Scientist: The target is a DNA-binding MarR family transcriptional regulator: MSDFDHTQIDDLIHSRIRLAVIAVLAGVDKAEFTFIRDRVKTTDGNLSTHLRKLEGRRYVAIEKRFDGRKPVTEVSLTDSGREAFERYLAHLESMLGAAQGRGQS

The starting antibody Fv, with each chain numbered sequentially, is: VH: QVQLVQSGAEVKKPGASVKVSCKAFGYTDTDHDMHWVRQAPGQGLEWVGWINIAEGEINYAQKFQGRVTMTRDTSISTAYMELSRLRSDDTAVYYCAREAHLVFAMDIWGQGTMVTVSS VL: DIQMTQSPSSVSASVGDRVTIACRASESILIFFNWYQQRPGKAPQLLIYAAKYLQSGVPSRFSGSGSGTDFTLTINSLQPEDFATYYCQQDLILPLTFGGGTKLEIK

Here is the predicted structure of the unmutated complex.
């Protein structure tokens, strides 16, 4: 259930970089860190910062493993993250519809 | 009212650099991100990159990576785009464009800066 | 990168006509899609955002529709001031990408 303010957009998702990351993750089961970095055209440090923010709200899961001695970081969109993304899109469309209706009346 | 005013036209030789300024009027510049978009003569629009004005986060289109630097000075509400190692196919009008608050669309555009690269 | 394929590249029409311009994204961009109008010698101006919402000051004869990959701009009752080039654009995933443009000429 959303909070009391049903019109409040999820500002963790409403970010140019984080929205792009979630959109990439929504299209796959999981992705390597480097794939996400290259797809959204950002740096290691910047992506790491954004992924930690998403992980803090449990929208993504980050799994670290080794391929031999090479560390590999894999990221997936959680069920909670997927639901939050769907709610974000619905909220955004609702807010835009209300703004447009007021301008048209 | 709300507007973006860009620096004047530039004529450059191949190998030189150019720095275009974009001054914001009528709104708080740190509330909006900024895009740079270029248009070669008779051609379509091409995204060059983006800067978060408040925090300075940047993202450049791959073809400009290593040649473009986007900065800002919030004390004078001005964003900058510098393009180095110019070549003739960099000849274009360069626009700054403000990102809207609620959506990611570019809602306010500068008047454009013509950069001509010729020997 | 997400490719935006815009058609037609040009169209000639008379005042009062209905004109439709199409744009297709190479993968789903949901509603993160905009239309811009560029009059000769001028900077582009935002026309429609989030696929269907008119920017402030845009006449109601303009409308947008679509989601996912297929988007349409419609101009009802074309006016002389609508002579311009129209660009579609996606803003979901960097790099941001534009369609090739549609030049609308009024006869």
């Amino acid at each position: 259930m959303s909070d009391f303010d049903h019109t409040q957009i999820d500002d963790l998702i409403h970010s140019r970089i984080r929205l792009a990351v979630i959109a990439v993750l929504a299209g796959v089961d999981k992705a390597e860190f480097t794939f996400i970095r290259d797809r959204v055209k950002t740096t290691d440090g910047n992506l790491s910062t954004h992924l930690r923010k998403l992980e803090g709200r449990r929208y993504v899961a980050i799994e670290k493993r080794f391929d031999g001695r090479k560390p590999v970081t894999e990221v997936s969109l959680t069920d909670s993250g997927r639901e939050a993304f769907e709610r974000y899109l619905a909220h955004l469309e609702s807010m835009l519809g209300a703004a447009q209706g007021r301008g048209q009346s | 009212q709300v507007q973006l005013v860009q620096s004047g036209a530039e004529v450059k030789k191949p190998g030189a650099s150019v720095k275009v300024s974009c001054k914001a009027f009528g709104y708080t510049d740190t509330d909006h991100d900024m895009h740079w978009v270029r248009q070669a003569p008779g051609q379509g629009l091409e995204w060059v990159g983006w800067i978060n004005i408040a925090e300075g986060e940047i993202n450049y289109a791959q073809k400009f990576q290593g040649r473009v630097t986007m900065t800002r000075d919030t004390s004078i509400s001005t964003a900058y785009m510098e393009l180095s190692r110019l070549r003739s196919d960099d000849t274009a009008v360069y626009y700054c464009a403000r990102e809207a608050h609620l959506v990611f669309a570019m809602d306010i555009w500068g008047q454009g800066t013509m950069v001509t690269v010729s020997s | 990168d997400i490719q935006m394929t815009q058609s037609p590249s040009s169209v000639s029409a008379s005042v009062g006509d209905r004109v439709t311009i199409a744009c297709r994204a190479s993968e789903s961009i949901l509603i993160f899609f905009n239309w811009y109008q560029q009059r000769p010698g001028k900077a582009p101006q935002l026309l429609i955002y989030a696929a269907k919402y008119l920017q402030s000051g845009v006449p109601s004869r303009f409308s947008g529709s679509g989601s996912g990959t297929d988007f349409t701009l419609t101009i009802n009752s074309l006016q002389p001031e609508d002579f311009a080039t129209y660009y579609c654009q996606q803003d979901l995933i960097l790099p941001l990408t534009f369609g090739g443009g549609t030049k609308l000429e009024i006869k």

Colleague: The structures and binding effects discussed here, however plausible, are computed predictions rather than measurements.

Scientist: What happens with VH F104T and VL F32L together?

Colleague: VH F104 lies against target H14, S15, R16 and L19, with a backbone hydrogen bond to R16, while VL F32 touches target L19, L89 and L92. The mutant is predicted to bind far worse, and no reliable pose emerges. Losing two rings around target L19 probably undermines the hydrophobic packing, though the pair cannot tell us which mutation matters more.

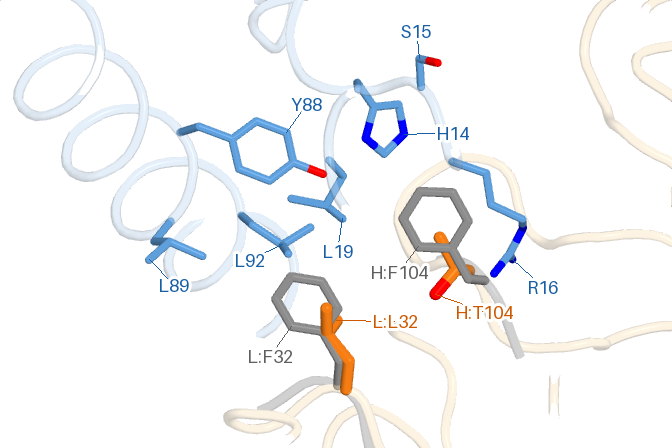
VH F104T and VL F32L, with old side chains gray, new ones orange, and target residues, including R16, L19 and L92, blue. Here and below, any dashes link polar atoms that lie close in one sampled model; the description keeps to bonds found in a majority of the models.

Scientist: And VH F104L alone, in that same CDR-H3 spot beside target H14 to L19?

Colleague: It is inferior by the score. Leucine keeps the backbone bond and the packing with target H14 and R16, but loses S15 and L19. Hydrophobic character alone seems insufficient to replace the broad ring.

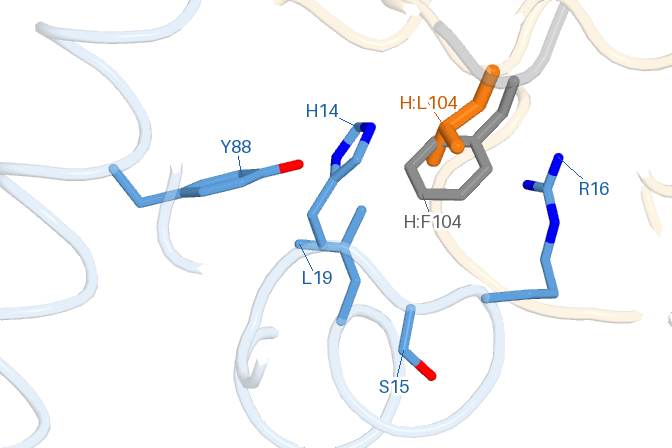
VH F104L beside target H14, S15, R16, L19 and Y88.

Scientist: What about VL F32Y, in CDR-L1?

Colleague: This adds a hydroxyl to the ring that meets target L19, L89 and L92. The modelled interface deteriorates sharply, leaving no trustworthy pose. Among those leucines, a hydroxyl may lack both room and a hydrogen-bond partner.

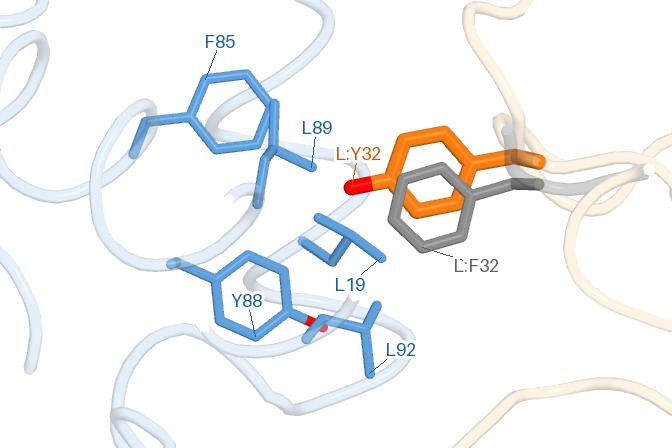
VL F32Y laid onto the parent's pose, near target L19, L89 and L92.

Scientist: How do VL Y53D and VL D91N fare together?

Colleague: Y53, in CDR-L2, covers target L96, G97 and Q100, and D91, in CDR-L3, hydrogen-bonds through its backbone to target R16. The mutant is far inferior by the score and cannot be placed with confidence. Lost aromatic packing or lost negative charge near the arginine could each contribute.

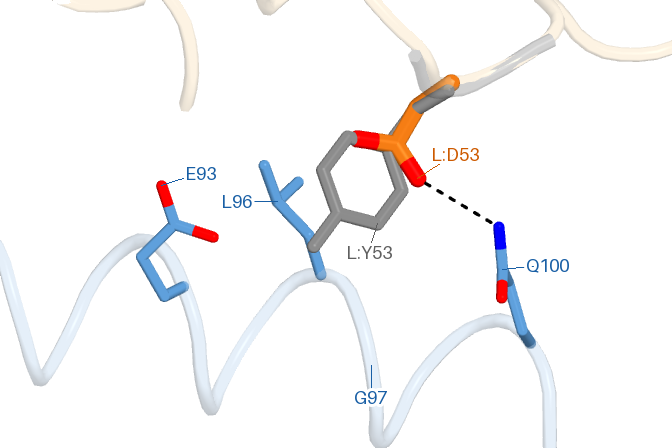
VL Y53D beside target E93, L96, G97 and Q100.

Scientist: What does VH V103S do?

Colleague: The valine, in CDR-H3, rests against target L96. With serine the modelled interface improves, and this mutant becomes the parent. S103 hydrogen-bonds to target Q104 through both backbone and side chain, so a small polar residue appears to suit the neighbouring target loop.

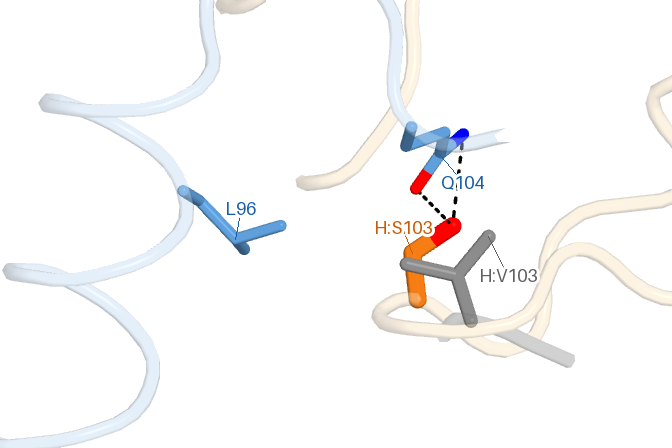
VH V103S with target L96 and Q104.

Scientist: And VH H101K, in the same CDR?

Colleague: The histidine only grazes target H14. Predicted binding is essentially unchanged, so the parent keeps H101. Lysine makes a backbone hydrogen bond to target H14, while VL I31 loses its contact with target E93, and these changes may offset each other.

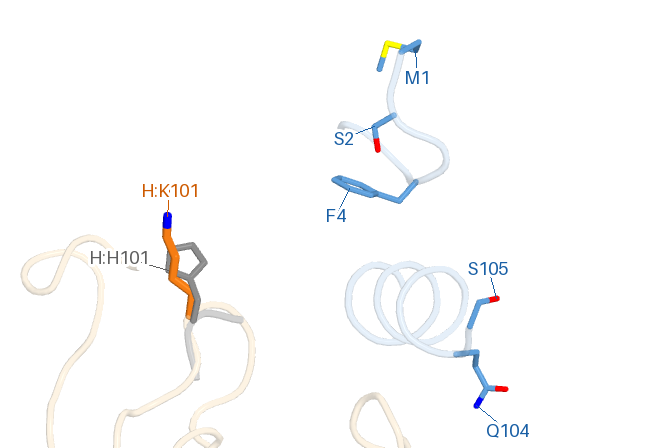
VH H101K with target M1, S2, F4, Q104 and S105.

Scientist: What comes of combining VL E27D with VL Y53L?

Colleague: E27, in CDR-L1, forms a salt bridge with target R39, and Y53 spans target L96, G97 and Q100. This mutant is predicted to bind much worse. Aspartate preserves the bridge, whereas leucine reaches only target L96. That points toward the lost tyrosine packing, although neither mutation is tested alone.

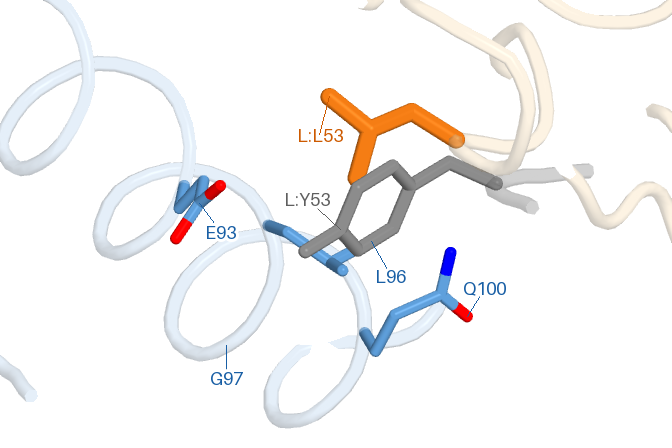
VL Y53L near target E93, L96, G97 and Q100.

Scientist: How about VL I31A?

Colleague: This CDR-L1 isoleucine leans on target E93, in a helix. By the score, alanine is greatly inferior. It makes no lasting target contact, the pose shifts, and VH L102 loses its packing with target L92 and L96. Bulk at VL position 31 may help seat both chains against that helix.

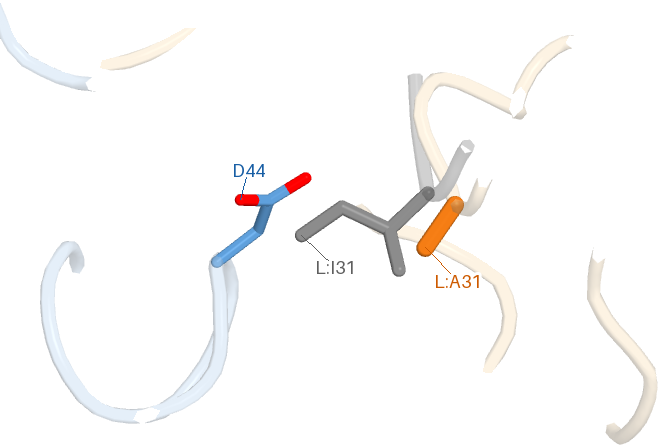
VL I31A, with the parent laid onto the mutant's pose and target D44 drawn.

Scientist: What happens with VH H101E?

Colleague: It replaces the histidine that brushes target H14, and the mutant is level with the parent by the score, so it is not kept. Glutamate touches H14 just as lightly, which suggests that charge matters little here.

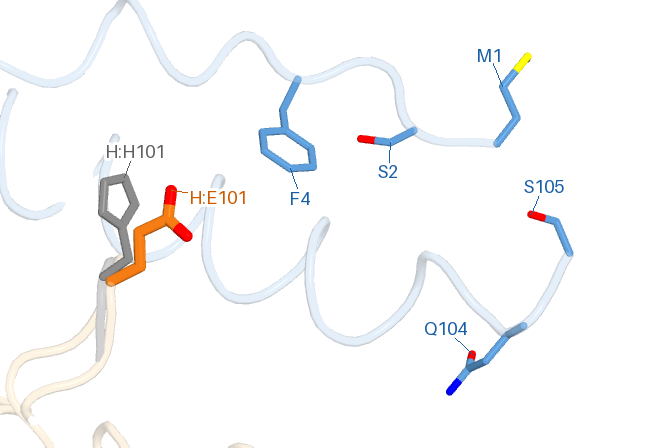
VH H101E with target M1, S2, F4, Q104 and S105.

Scientist: And VL I31R, where the isoleucine meets target E93?

Colleague: The modelled interface deteriorates severely. One might expect a salt bridge with that glutamate, but there is no dependable pose to show one. The position may need hydrophobic packing that a flexible, charged side chain supplies poorly.

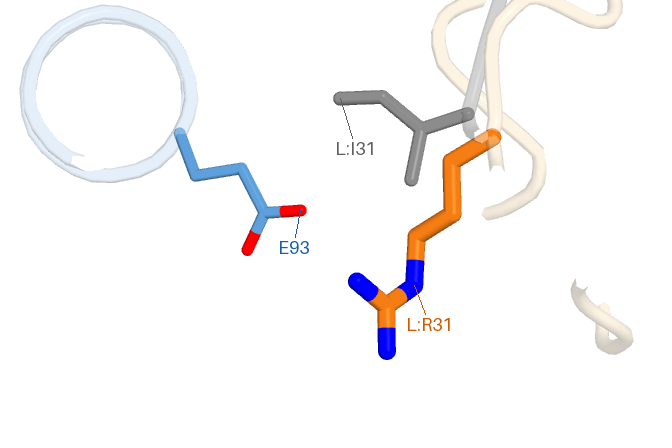
VL I31R laid onto the parent's pose, beside target E93.

Scientist: What does VL Y53R do?

Colleague: It removes the ring lying across target L96, G97 and Q100. The mutant is predicted to bind far worse, and its placement is uncertain. Glycine leaves the helix backbone exposed, and a flat ring probably covers that surface better than arginine can.

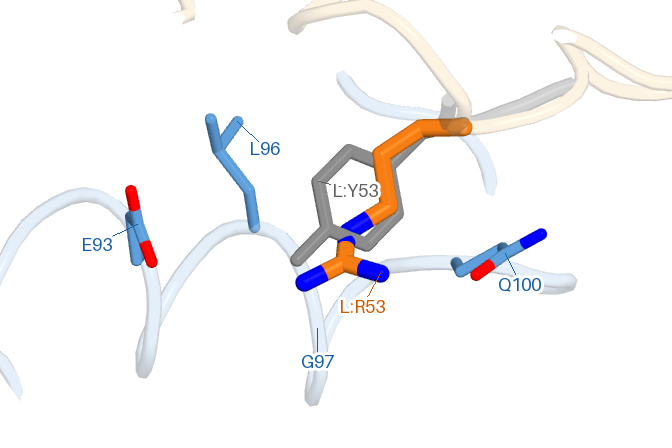
VL Y53R laid onto the parent's pose, with target E93, L96, G97 and Q100.

Scientist: And VL Y53Q, with a neutral side chain facing those same residues?

Colleague: It is also far inferior by the score, again without a credible pose. Charge alone therefore seems an unlikely explanation. Every mutant at this position lacks the aromatic ring, which is the more plausible common cause.

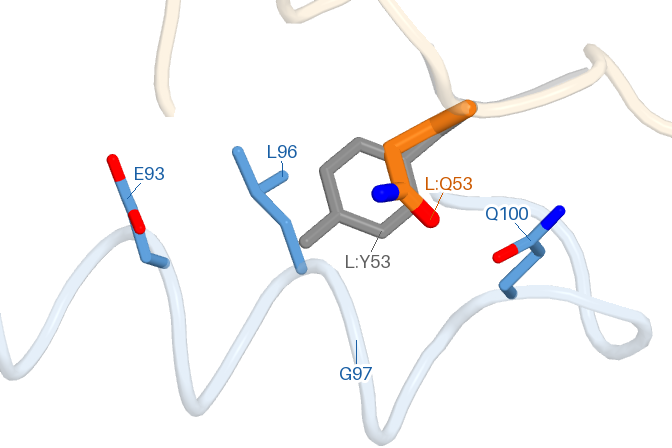
VL Y53Q laid onto the parent's pose, with target E93, L96, G97 and Q100.

Scientist: How do VH H101K and VL I31F fare together?

Colleague: In the parent, H101 skims target H14 and I31 contacts target E93. The mutant is predicted to bind better and becomes the parent, with both mutations. K101 still hardly engages H14, but F31 lies against target L89, L92 and E93, and VL K52 gains a salt bridge to that glutamate. Since VH H101K alone is neutral, the likely cause is the ring reaching the helix's leucines.

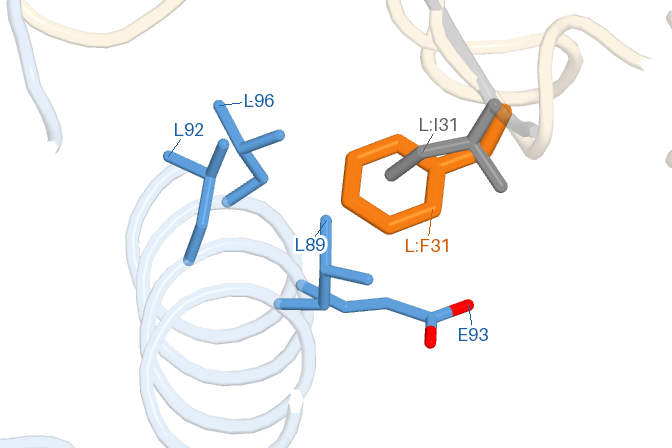
VL I31F with target L89, L92, E93 and L96.

Scientist: What if VH K101H restores the histidine?

Colleague: The lysine has only a glancing contact with target H14, and the modelled interface holds steady without it. The parent retains K101. Histidine is equally peripheral, which supports crediting the preceding gain to VL I31F.

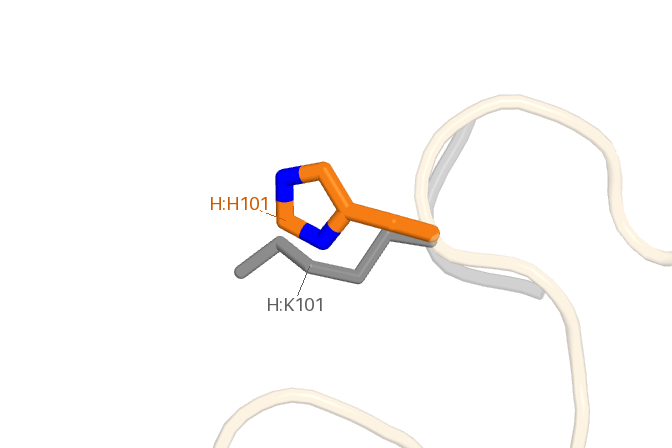
VH K101H, with no target residue close enough to be drawn.

Scientist: What about VL I93N?

Colleague: This CDR-L3 isoleucine sits against target A23. Asparagine is superior by the score and is carried forward. It only brushes target R16 and A23, while VH Q62, in the framework, gains a contact with target K41. The antibody may settle a little differently, but the contacts do not clearly explain the gain.

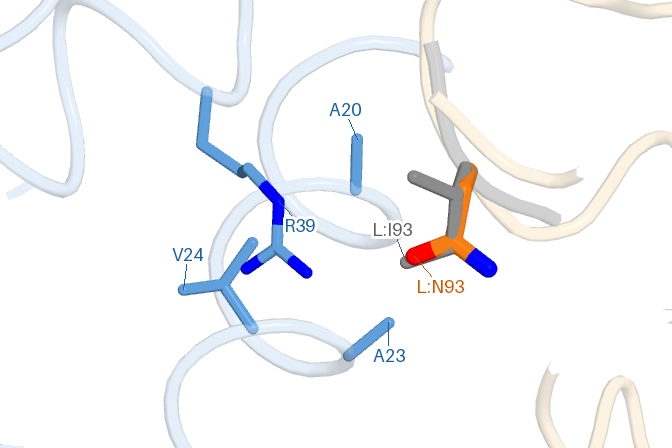
VL I93N near target A20, A23, V24 and R39.

Scientist: And VL D91W?

Colleague: The aspartate's backbone hydrogen-bonds to target R16. With tryptophan, the antibody is predicted to bind much worse, so D91 stays. W91 keeps the bond and adds packing against R16, but VH L102 loses its backbone bond to target H14, VH F104 loses target S15, and VH Q62 loses target K41. The bulky ring probably gains its local contact by displacing CDR-H3.

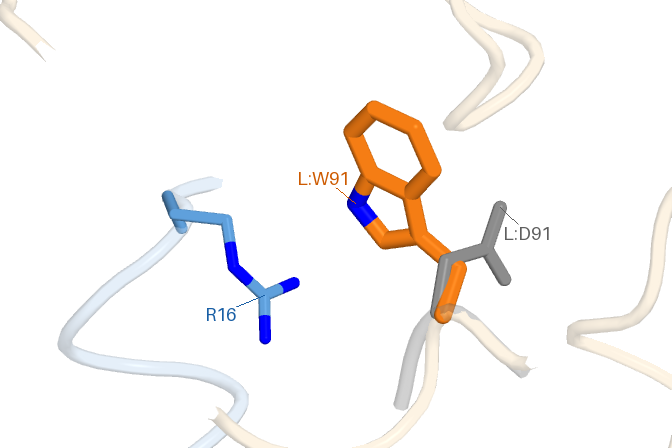
VL D91W beside target R16.

Scientist: Which design is best overall?

Colleague: The one carrying VH H101K, VH V103S, VL I31F and VL I93N. It is far superior to the start by the score, and its interface is modelled with confidence: VH: QVQLVQSGAEVKKPGASVKVSCKAFGYTDTDHDMHWVRQAPGQGLEWVGWINIAEGEINYAQKFQGRVTMTRDTSISTAYMELSRLRSDDTAVYYCAREAKLSFAMDIWGQGTMVTVSS VL: DIQMTQSPSSVSASVGDRVTIACRASESILFFFNWYQQRPGKAPQLLIYAAKYLQSGVPSRFSGSGSGTDFTLTINSLQPEDFATYYCQQDLNLPLTFGGGTKLEIK

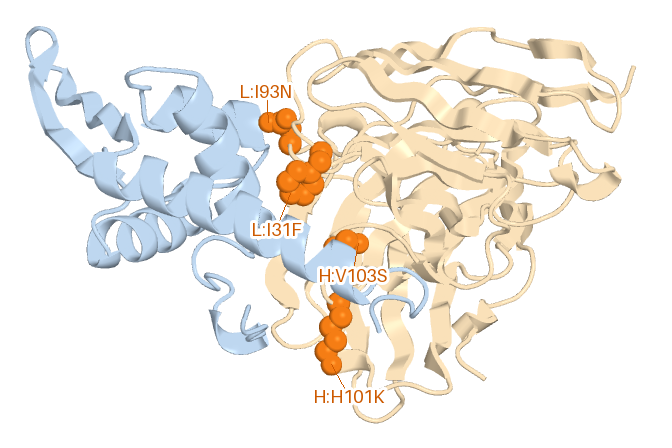
The whole final complex, with the target pale blue, the antibody pale orange, and side chains that differ from the start as orange spheres.

Scientist: So what does this target want from a binder?

Colleague: The predictions favor aromatic rings against its leucine-rich helical surfaces: phenylalanine at VH 104 beside target H14 to L19, phenylalanines at VL 31 and 32 against target L89 and L92, and tyrosine at VL 53 across target L96, G97 and Q100. They also favor serine at VH 103, for hydrogen bonds to target Q104, and asparagine at VL 93, for less clear reasons. VH 101 tolerates histidine, lysine or glutamate. Modelled salt bridges join VL D1, E27 and K52 to target K41, R39 and E93 respectively, though their separate contributions are untested.

The predictions argue against replacing those rings with smaller or charged side chains, adding a hydroxyl at VL 32, or putting a bulky ring at VL 91, where extra contact with target R16 comes at the expense of contacts elsewhere.